Designing a minibinder against an NrpR regulatory domain

Our target is an NrpR regulatory domain-containing protein from Euryarchaeota.

Target sequence: MPRLLKFINHSIEDFAIQVTYNPTEGTGQVVYNLSVFRTCDVAPAVEIIRGACRSGVCVSDLVKFIPEGESLDGYKIPPGSTGICTVCSITLDGLLLKRGVPLNPIGGGVIEIVDRIPRRFTQIIRYEDTTIDPLQVLASQDITSISRVISTGNGTILANIRECHMEAEPLVAELLDDLADSRFTGVLEVGMPNSPLLGVQISPQYIGMVAVGGTNPIAAVKEAGYPVITRAMKGLLDVSEMEEISTSSY

Starting binder: GPQEEVYEVVVRYLDARGHNGPLERLFLERFAEYAALYDREVGDPGGFDAVKFFSFVAKRHLDDIKDSVTDAELQYVQILLRHTKNTVRNIFRN

Here is the predicted structure of the unmutated complex.
């Protein structure tokens, strides 16, 4: 019998259970995405990432720089290149799981922002129907306008959506309050019970939750014309190995 | 001023989500009253805090309606206002 393909919803579950991040203490492990840039482009890329994070389209402003020749989770950074790790939004799924909130991952896509309010998904790829991370694919399609959202409050950004049982709503709200003073942001919407969220169908007796895509700052760099290769959900990093993009020396 | 900016965001958010029934309308109609209470009872000595302000408004509204709505209606408004608070947090973070 041939091996069954591993769809992204199962990969999400595997990474979410490994999250140990504590937002109150600012300690523990987060899920990261790895993006690889030409080293000559890092300084301008860092400025763009800083702008994106100040505008609320990032999961966190924590990053890690990986020099050429170094390896992280089995990937070696090529000569002439520099890696930048950013925090993956699946870290938030792990935080909810640690509080006893089981989640059903739904998908990743593109949402429309009008006057800084999310309106609807315009594109979505369901995690159970893909073996490739949706935001990794969508970021390569020139389908977003992150820079326009940053400057005008209007445009499109990457986001993902999951659902949990409506009885968990108080625990979700409590986590959002705990995150308010942490390095983690990017929960854009929490839905009402038994209601679609931003045009996506939600299961009966469930609520949806939409978070920004962890690759939004990278998509902004790509919009500016800098080549980049991204691997989503690459592994786990302890936040003690990461630094704030606002105070980085680059 | 800043209280009116929060009100405008709340109106825009509720409208965008189709939350425009009698329960939502009652909240919006009483908003200015709660804002005046906030100024008298709490204030912002360290500068205006939109989330603190909205939290006060939401709590006062829930207290005002708790004896005049059903338990299901109260729960609906509780959830609605908690989710509206998140939108206020996201927009006024800066």
């Amino acid at each position: 019998m041939p091996r069954l393909l591993k769809f992204i919803n199962h990969s999400i579950e595997d990474f979410a259970i490994q999250v140990t991040y504590n937002p109150t203490e600012g300690t523990g492990q987060v899920v990261y995405n790895l993006s690889v840039f030409r080293t000559c482009d890092v300084a301008p890329a860092v400025e763009i990432i800083r702008g994106a994070c100040r505008s609320g389209v990032c999961v966190s402003d924590l990053v890690k720089f990986i020099p050429e020749g170094e390896s992280l989770d089995g990937y070696k950074i090529p000569p002439g290149s520099t890696g930048i790790c950013t925090v993956c939004s699946i870290t938030l799924d792990g935080l909810l799981l640690k509080r006893g909130v089981p989640l059903n991952p739904i998908g990743g896509g593109v949402i429309e922002i009008v006057d800084r309010i999310p309106r609807r998904f315009t594109q979505i790829i369901r995690y159970e129907d893909t073996t490739i991370d949706p935001l990794q694919v969508l970021a390569s399609q020139d389908i977003t306008s992150i820079s326009r959202v940053i400057s005008t409050g209007n445009g499109t950004i990457l986001a993902n959506i999951r659902e949990c049982h409506m009885e968990a709503e108080p625990l979700v709200a409590e986590l959002l309050d705990d995150l308010a003073d942490s390095r983690f942001t990017g929960v854009l919407e929490v839905g009402m019970p038994n209601s679609p969220l931003l045009g996506v169908q939600i299961s009966p007796q469930y609520i949806g939750m939409v978070a920004v895509g962890g690759t939004n700052p990278i998509a902004a760099v790509k919009e500016a014309g800098y080549p980049v290769i991204t691997r989503a959900m690459k592994g786990l990093l302890d936040v003690s190995e990461m630094e704030e993009i606002s105070t980085s020396s680059y | 001023g800043p209280q009116e900016e929060v009100y405008e965001v709340v109106v825009r958010y509720l409208d965008a989500r189709g939350h425009n029934g009698p329960l939502e309308r009652l909240f919006l109609e009483r908003f200015a009253e709660y804002a005046a209470l906030y100024d008298r009872e709490v204030g912002d000595p360290g500068g205006f805090d939109a989330v603190k302000f909205f939290s006060f408004v939401a709590k006062r509204h829930l207290d005002d309606i708790k004896d005049s709505v059903t338990d299901a209606e109260l729960q609906y408004v509780q959830i609605l206002l908690r989710h509206t608070k998140n939108t206020v947090r996201n927009i006024f973070r800066n």

Every structure here is computed, and the effect of each swap is inferred from the predicted interface rather than measured.

Mutant 1. We begin with Y76F, in the binder's fourth helix, where Tyr76 rests against the target's Met192. Predicted affinity turns out essentially unchanged. Phe76 lies against the same methionine, so the hydroxyl seems dispensable. Elsewhere, binder Tyr13 picks up a hydrogen bond and packing with target Glu189, and binder Asn94 reaches target Arg54, without evident benefit. The starting design remains our reference, the design to beat.

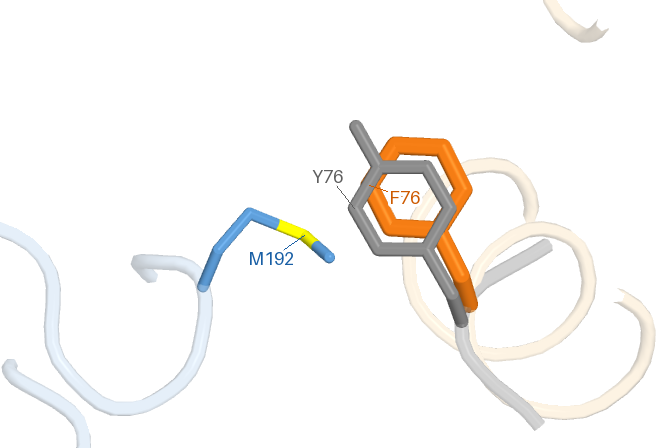
Y76F beside target Met192, with the old side chain in gray, the new one in orange and the target's residues in blue. Only one of the repeated predictions is pictured each time, with dashes for its possible hydrogen bonds; the text counts only contacts that most of the models share.

Mutant 2. Next comes R12E/R93T. Arg12, in the binder's first helix, forms a salt bridge and a backbone hydrogen bond with target Asp115, while Arg93, in its tail, leans on target Thr185. The mutant is likely a poorer binder than the reference. Glu12 finds the target's Arg119 and Ile117, but it puts a negative charge beside Asp115, and Thr93 makes no lasting contact. Either the repulsion or the lost tail contact could be responsible, and we keep neither swap.

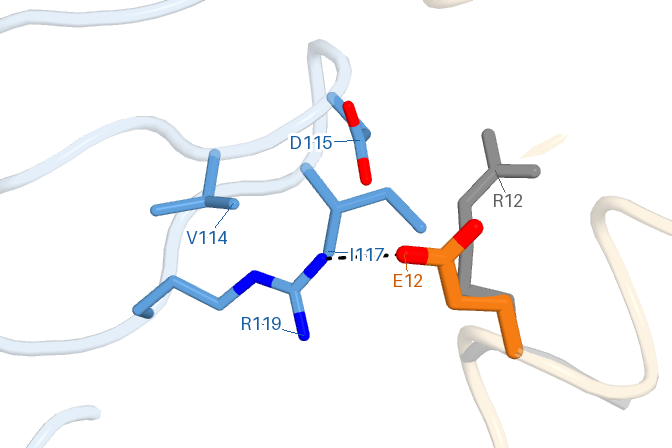
R12E with target Val114, Asp115, Ile117 and Arg119.

Mutant 3. Y13W/R17K changes two residues in the first helix. Tyr13 only grazes the target's Ile117, Glu189 and Val190; Arg17 pairs with Glu189 and hydrogen-bonds to the backbone of target Pro118. Introducing these swaps increases the predicted affinity. Trp13 now packs against Ile117 and Glu189, and Lys17 keeps the arginine's polar interactions while also lying against Glu189. The larger ring and slimmer cation may fit these target strands more closely, though this mutant cannot divide the credit. It becomes the reference.

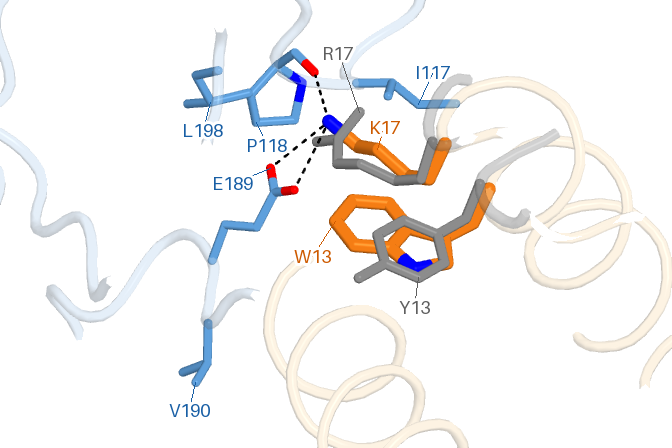
Y13W and R17K with target Ile117, Pro118, Glu189, Val190 and Leu198.

Mutant 4. With K17L, we replace the lysine that links the target's Glu189 to its Pro118 backbone. If this swap is made, binding is expected to be far poorer. Leu17 merely brushes target Glu189, Leu197 and Leu198. Having neither a charge nor a side-chain hydrogen-bond donor, it cannot serve either polar partner, which probably explains the drop. Lys17 stays.

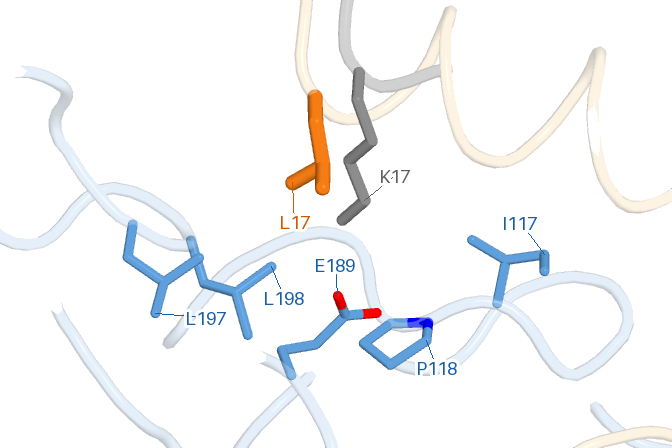
K17L with target Ile117, Pro118, Glu189, Leu197 and Leu198.

Mutant 5. Back in the fourth helix, we have N86Q. Asn86 touches target Leu176 and hydrogen-bonds to the backbone of target Val187. Modelled affinity following this swap comes out higher. Gln86 preserves those interactions and also packs against Val187. The extra methylene plausibly lets the amide hold the backbone while the chain covers more nonpolar surface. We carry Gln86 into the reference.

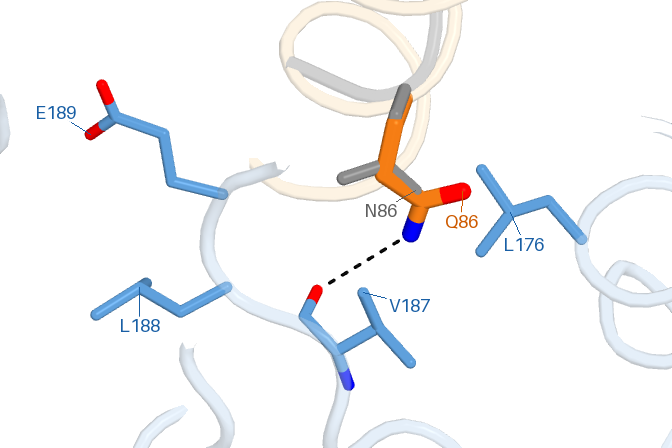
N86Q with target Leu176, Val187, Leu188 and Glu189.

Mutant 6. Now consider K17R/S55T. Lys17 engages the target's Pro118 and Glu189, whereas Ser55, in the binder's third helix, has no steady partner on the target. Here the prediction is a weaker binder than the reference. Arg17 makes the same kinds of contact as lysine, and Thr55 stays clear of the interface, so the contacts do not explain the loss. We set the pair aside.

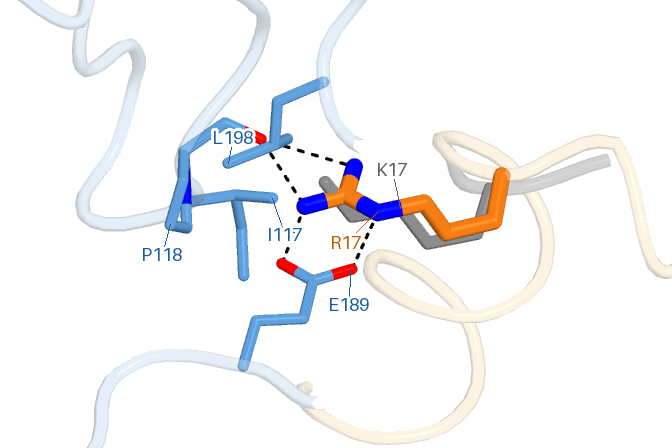
K17R with target Ile117, Pro118, Glu189 and Leu198.

Mutant 7. K17R/A32E combines a swap of that same lysine with one at Ala32, a second-helix residue that does not engage the target. Introducing them lowers the computed affinity. Arg17 retains the salt bridge to target Glu189 and the hydrogen bond to Pro118, but loses the packing against Glu189; Glu32 finds no partner. Arginine is common to this mutant and the previous one, which makes it a suspect, although neither tests it alone. The reference stands.

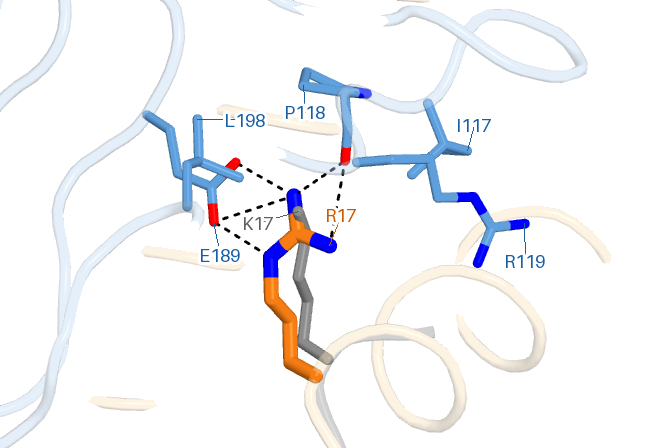
K17R with target Ile117, Pro118, Arg119, Glu189 and Leu198.

Mutant 8. K17N/Q86N/R93E alters the binder's contacts with target Pro118 and Glu189, with Leu176 and Val187, and with Thr185, respectively. If all three are made, binding is likely to be much poorer. The prediction no longer places the binder with confidence, so we cannot read new contacts. Losing the positive charge at 17 and shortening residue 86 would both fit what we have seen, but we cannot apportion the blame. None of these swaps is kept.

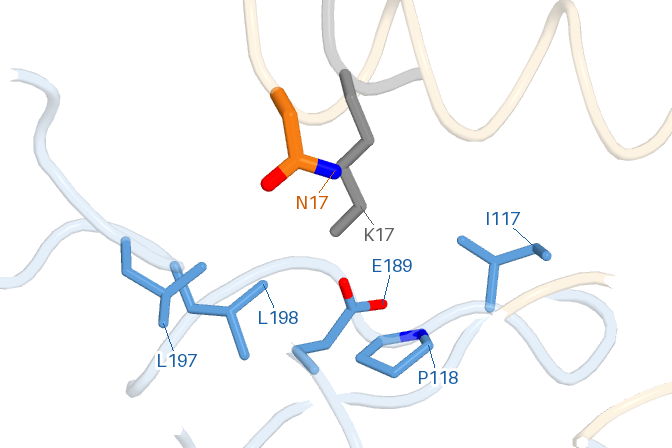
K17N with target Ile117, Pro118, Glu189, Leu197 and Leu198.

Mutant 9. I79F/L80W puts aromatic rings at adjacent positions in the fourth helix. Ile79 sits against the target's Glu169, Met192 and Pro193, and Leu80 against Met192. Predicted affinity turns out far lower. Phe79 keeps its neighbours and adds target Gly191, but Trp80 has no stable contact. The binder's His83 also loses its hydrogen bonds to the backbone of target Val190 and Gly191, and its Arg12 loses the salt bridge to Asp115. The added bulk may unseat the helix, so we retain Ile79 and Leu80.

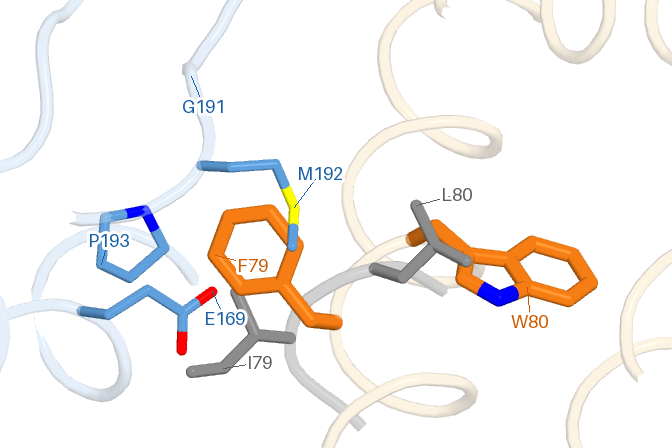
I79F and L80W with target Glu169, Gly191, Met192 and Pro193.

Mutant 10. Here is K17R by itself, replacing the lysine held by target Pro118 and Glu189. This is likely a poorer binder than the reference. Arg17 reproduces the hydrogen bond, the salt bridge and the packing, so the contacts offer no clear reason; perhaps its broad guanidinium group fits less comfortably. This swap alone could account for mutants 6 and 7, and we stay with lysine.

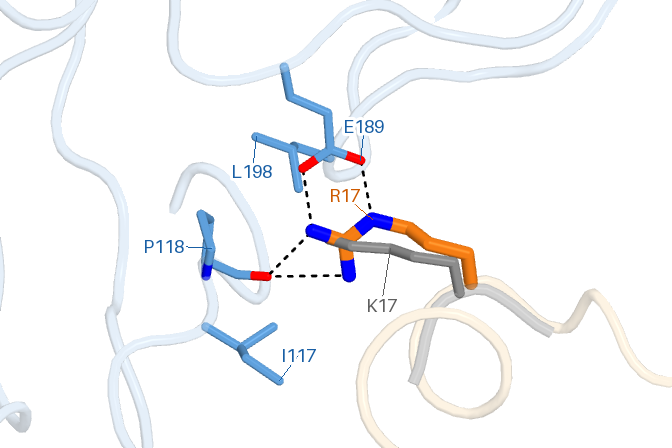
K17R with target Ile117, Pro118, Glu189 and Leu198.

Mutant 11. R12M/A16D/R82P touches both interface helices. In the reference, Arg12 pairs with target Asp115, Ala16 rests on target Ile117, and Arg82 pairs with target Glu169. Introducing these swaps sharply decreases the predicted affinity. Met12 only skims Ile117 and Pro82 loses touch with the target, although Asp16 gains a salt bridge to target Arg119. The lost arginine pairings may outweigh that gain, and proline, lacking a backbone NH, probably disturbs the fourth helix. We discard all three.

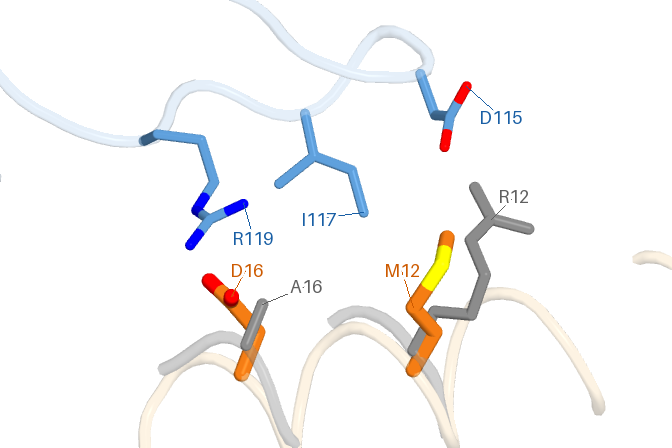
R12M and A16D with target Asp115, Ile117 and Arg119.

Mutant 12. We now take S55T alone, at a third-helix serine with no regular target contact. With this swap, binding is expected to be comparable. Thr55 likewise stays off the target, and its extra methyl group appears harmless. That points to Arg17 as the cause of the loss in mutant 6. The reference keeps Ser55.

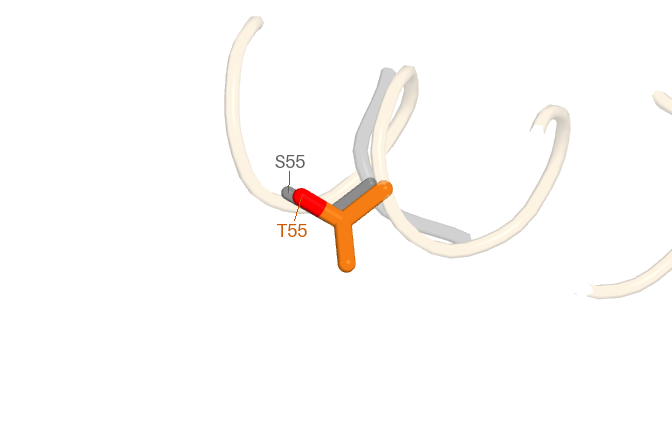
S55T, with no target residue close enough to be drawn.

Mutant 13. K17L returns, this time alongside Gln86, again replacing the lysine that holds target Pro118 and Glu189. Computed affinity comes out lower. Leu17 makes only glancing contact, and its neighbours rearrange: binder Trp13 leaves target Ile117 and hydrogen-bonds to Glu189, while binder Ala16 and His19 meet target Arg119 and Met192. These adjustments apparently cannot replace the lysine's polar interactions, and Lys17 remains.

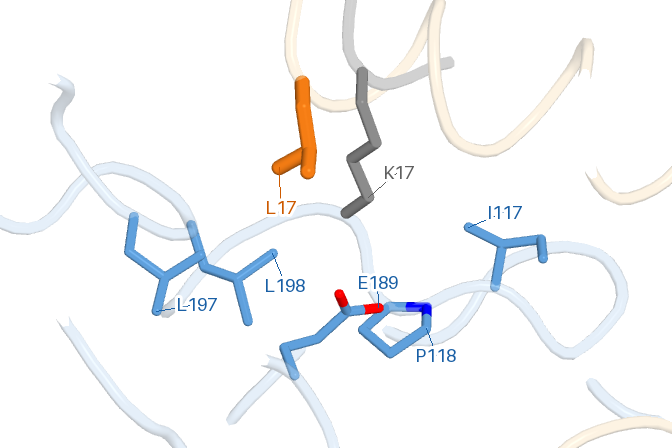
K17L with target Ile117, Pro118, Glu189, Leu197 and Leu198.

Mutant 14. In V57A/H83R/T84V, neither Val57 in the third helix nor Thr84 in the fourth has a steady target contact. His83 hydrogen-bonds to target Glu169 and to the backbone of target Val190 and Gly191. The mutant is predicted to bind better than the reference. Arg83 keeps the backbone bonds, packs against both Val190 and Gly191, and forms a salt bridge with Glu169. Some packing shifts elsewhere: binder Trp13 and Lys17 ease off target Glu189, and Gln86 off target Leu176. The new charge pair is an attractive explanation, but Ala57 and Val84, though still off the target, could help through the binder's fold. All three enter the reference.

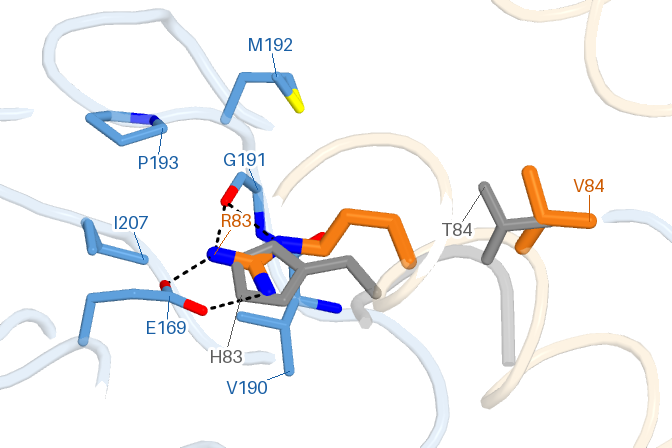
H83R and T84V with target Glu169, Val190, Gly191, Met192, Pro193 and Ile207.

Mutant 15. R89F replaces a fourth-helix arginine that pairs with target Asp177 and lies against target Ala180. Introducing it leaves the predicted affinity about where it was. Phe89 gives up the salt bridge but still covers Ala180, and binder Ile91 gains contact with target Arg116. Either the salt bridge contributes little or the packing makes up for it. We keep Arg89.

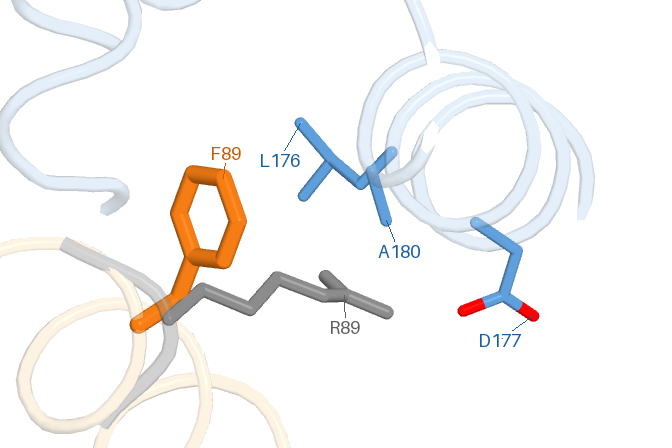
R89F with target Leu176, Asp177 and Ala180.

Our best design is therefore mutant 14, which carries Y13W/R17K/V57A/H83R/T84V/N86Q. Its interface is modelled with confidence, and it is predicted to bind far better than the starting design.

Final binder: GPQEEVYEVVVRWLDAKGHNGPLERLFLERFAEYAALYDREVGDPGGFDAVKFFSFAAKRHLDDIKDSVTDAELQYVQILLRRVKQTVRNIFRN

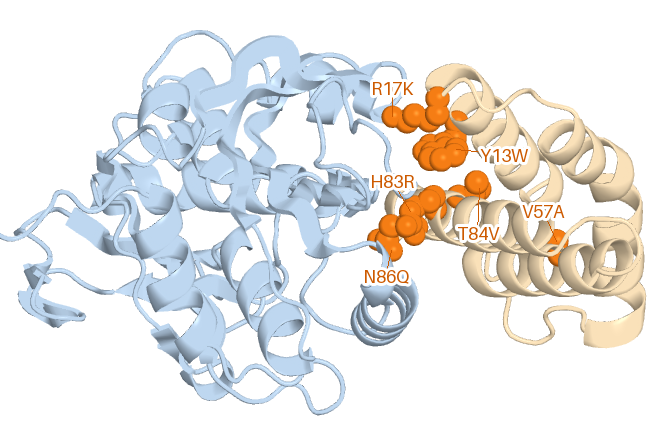
The whole final complex, with the target in pale blue, the binder in pale orange and the side chains that differ from the start as orange spheres.

So what does this target want? The predictions favor two helices that bring positive charges to its acidic residues and hydrogen-bond donors to its exposed backbone. On the binder's first helix, the clearest preference is Lys17, serving target Glu189 and Pro118; leucine and even arginine fare worse. Beside it, the best design has Trp13 on target Ile117 and Arg12 at target Asp115, though neither is tested alone.

On the fourth helix, the predictions favor glutamine over asparagine at 86, against target Val187, with Asn90 bonding to the neighbouring backbone. Arg82 and Arg83 meet target Glu169, the latter arriving together with Ala57 and Val84. Moderately sized hydrophobic residues, Ile79 and Leu80, suit the target's Met192 loop. Binder positions 76 and 89 both tolerate phenylalanine, and 55 tolerates threonine.

The predictions argue against removing the charge at 17 or enlarging 79 and 80 together. On the less direct evidence of combined swaps, they also discourage an acid facing target Asp115 and a proline within the fourth helix.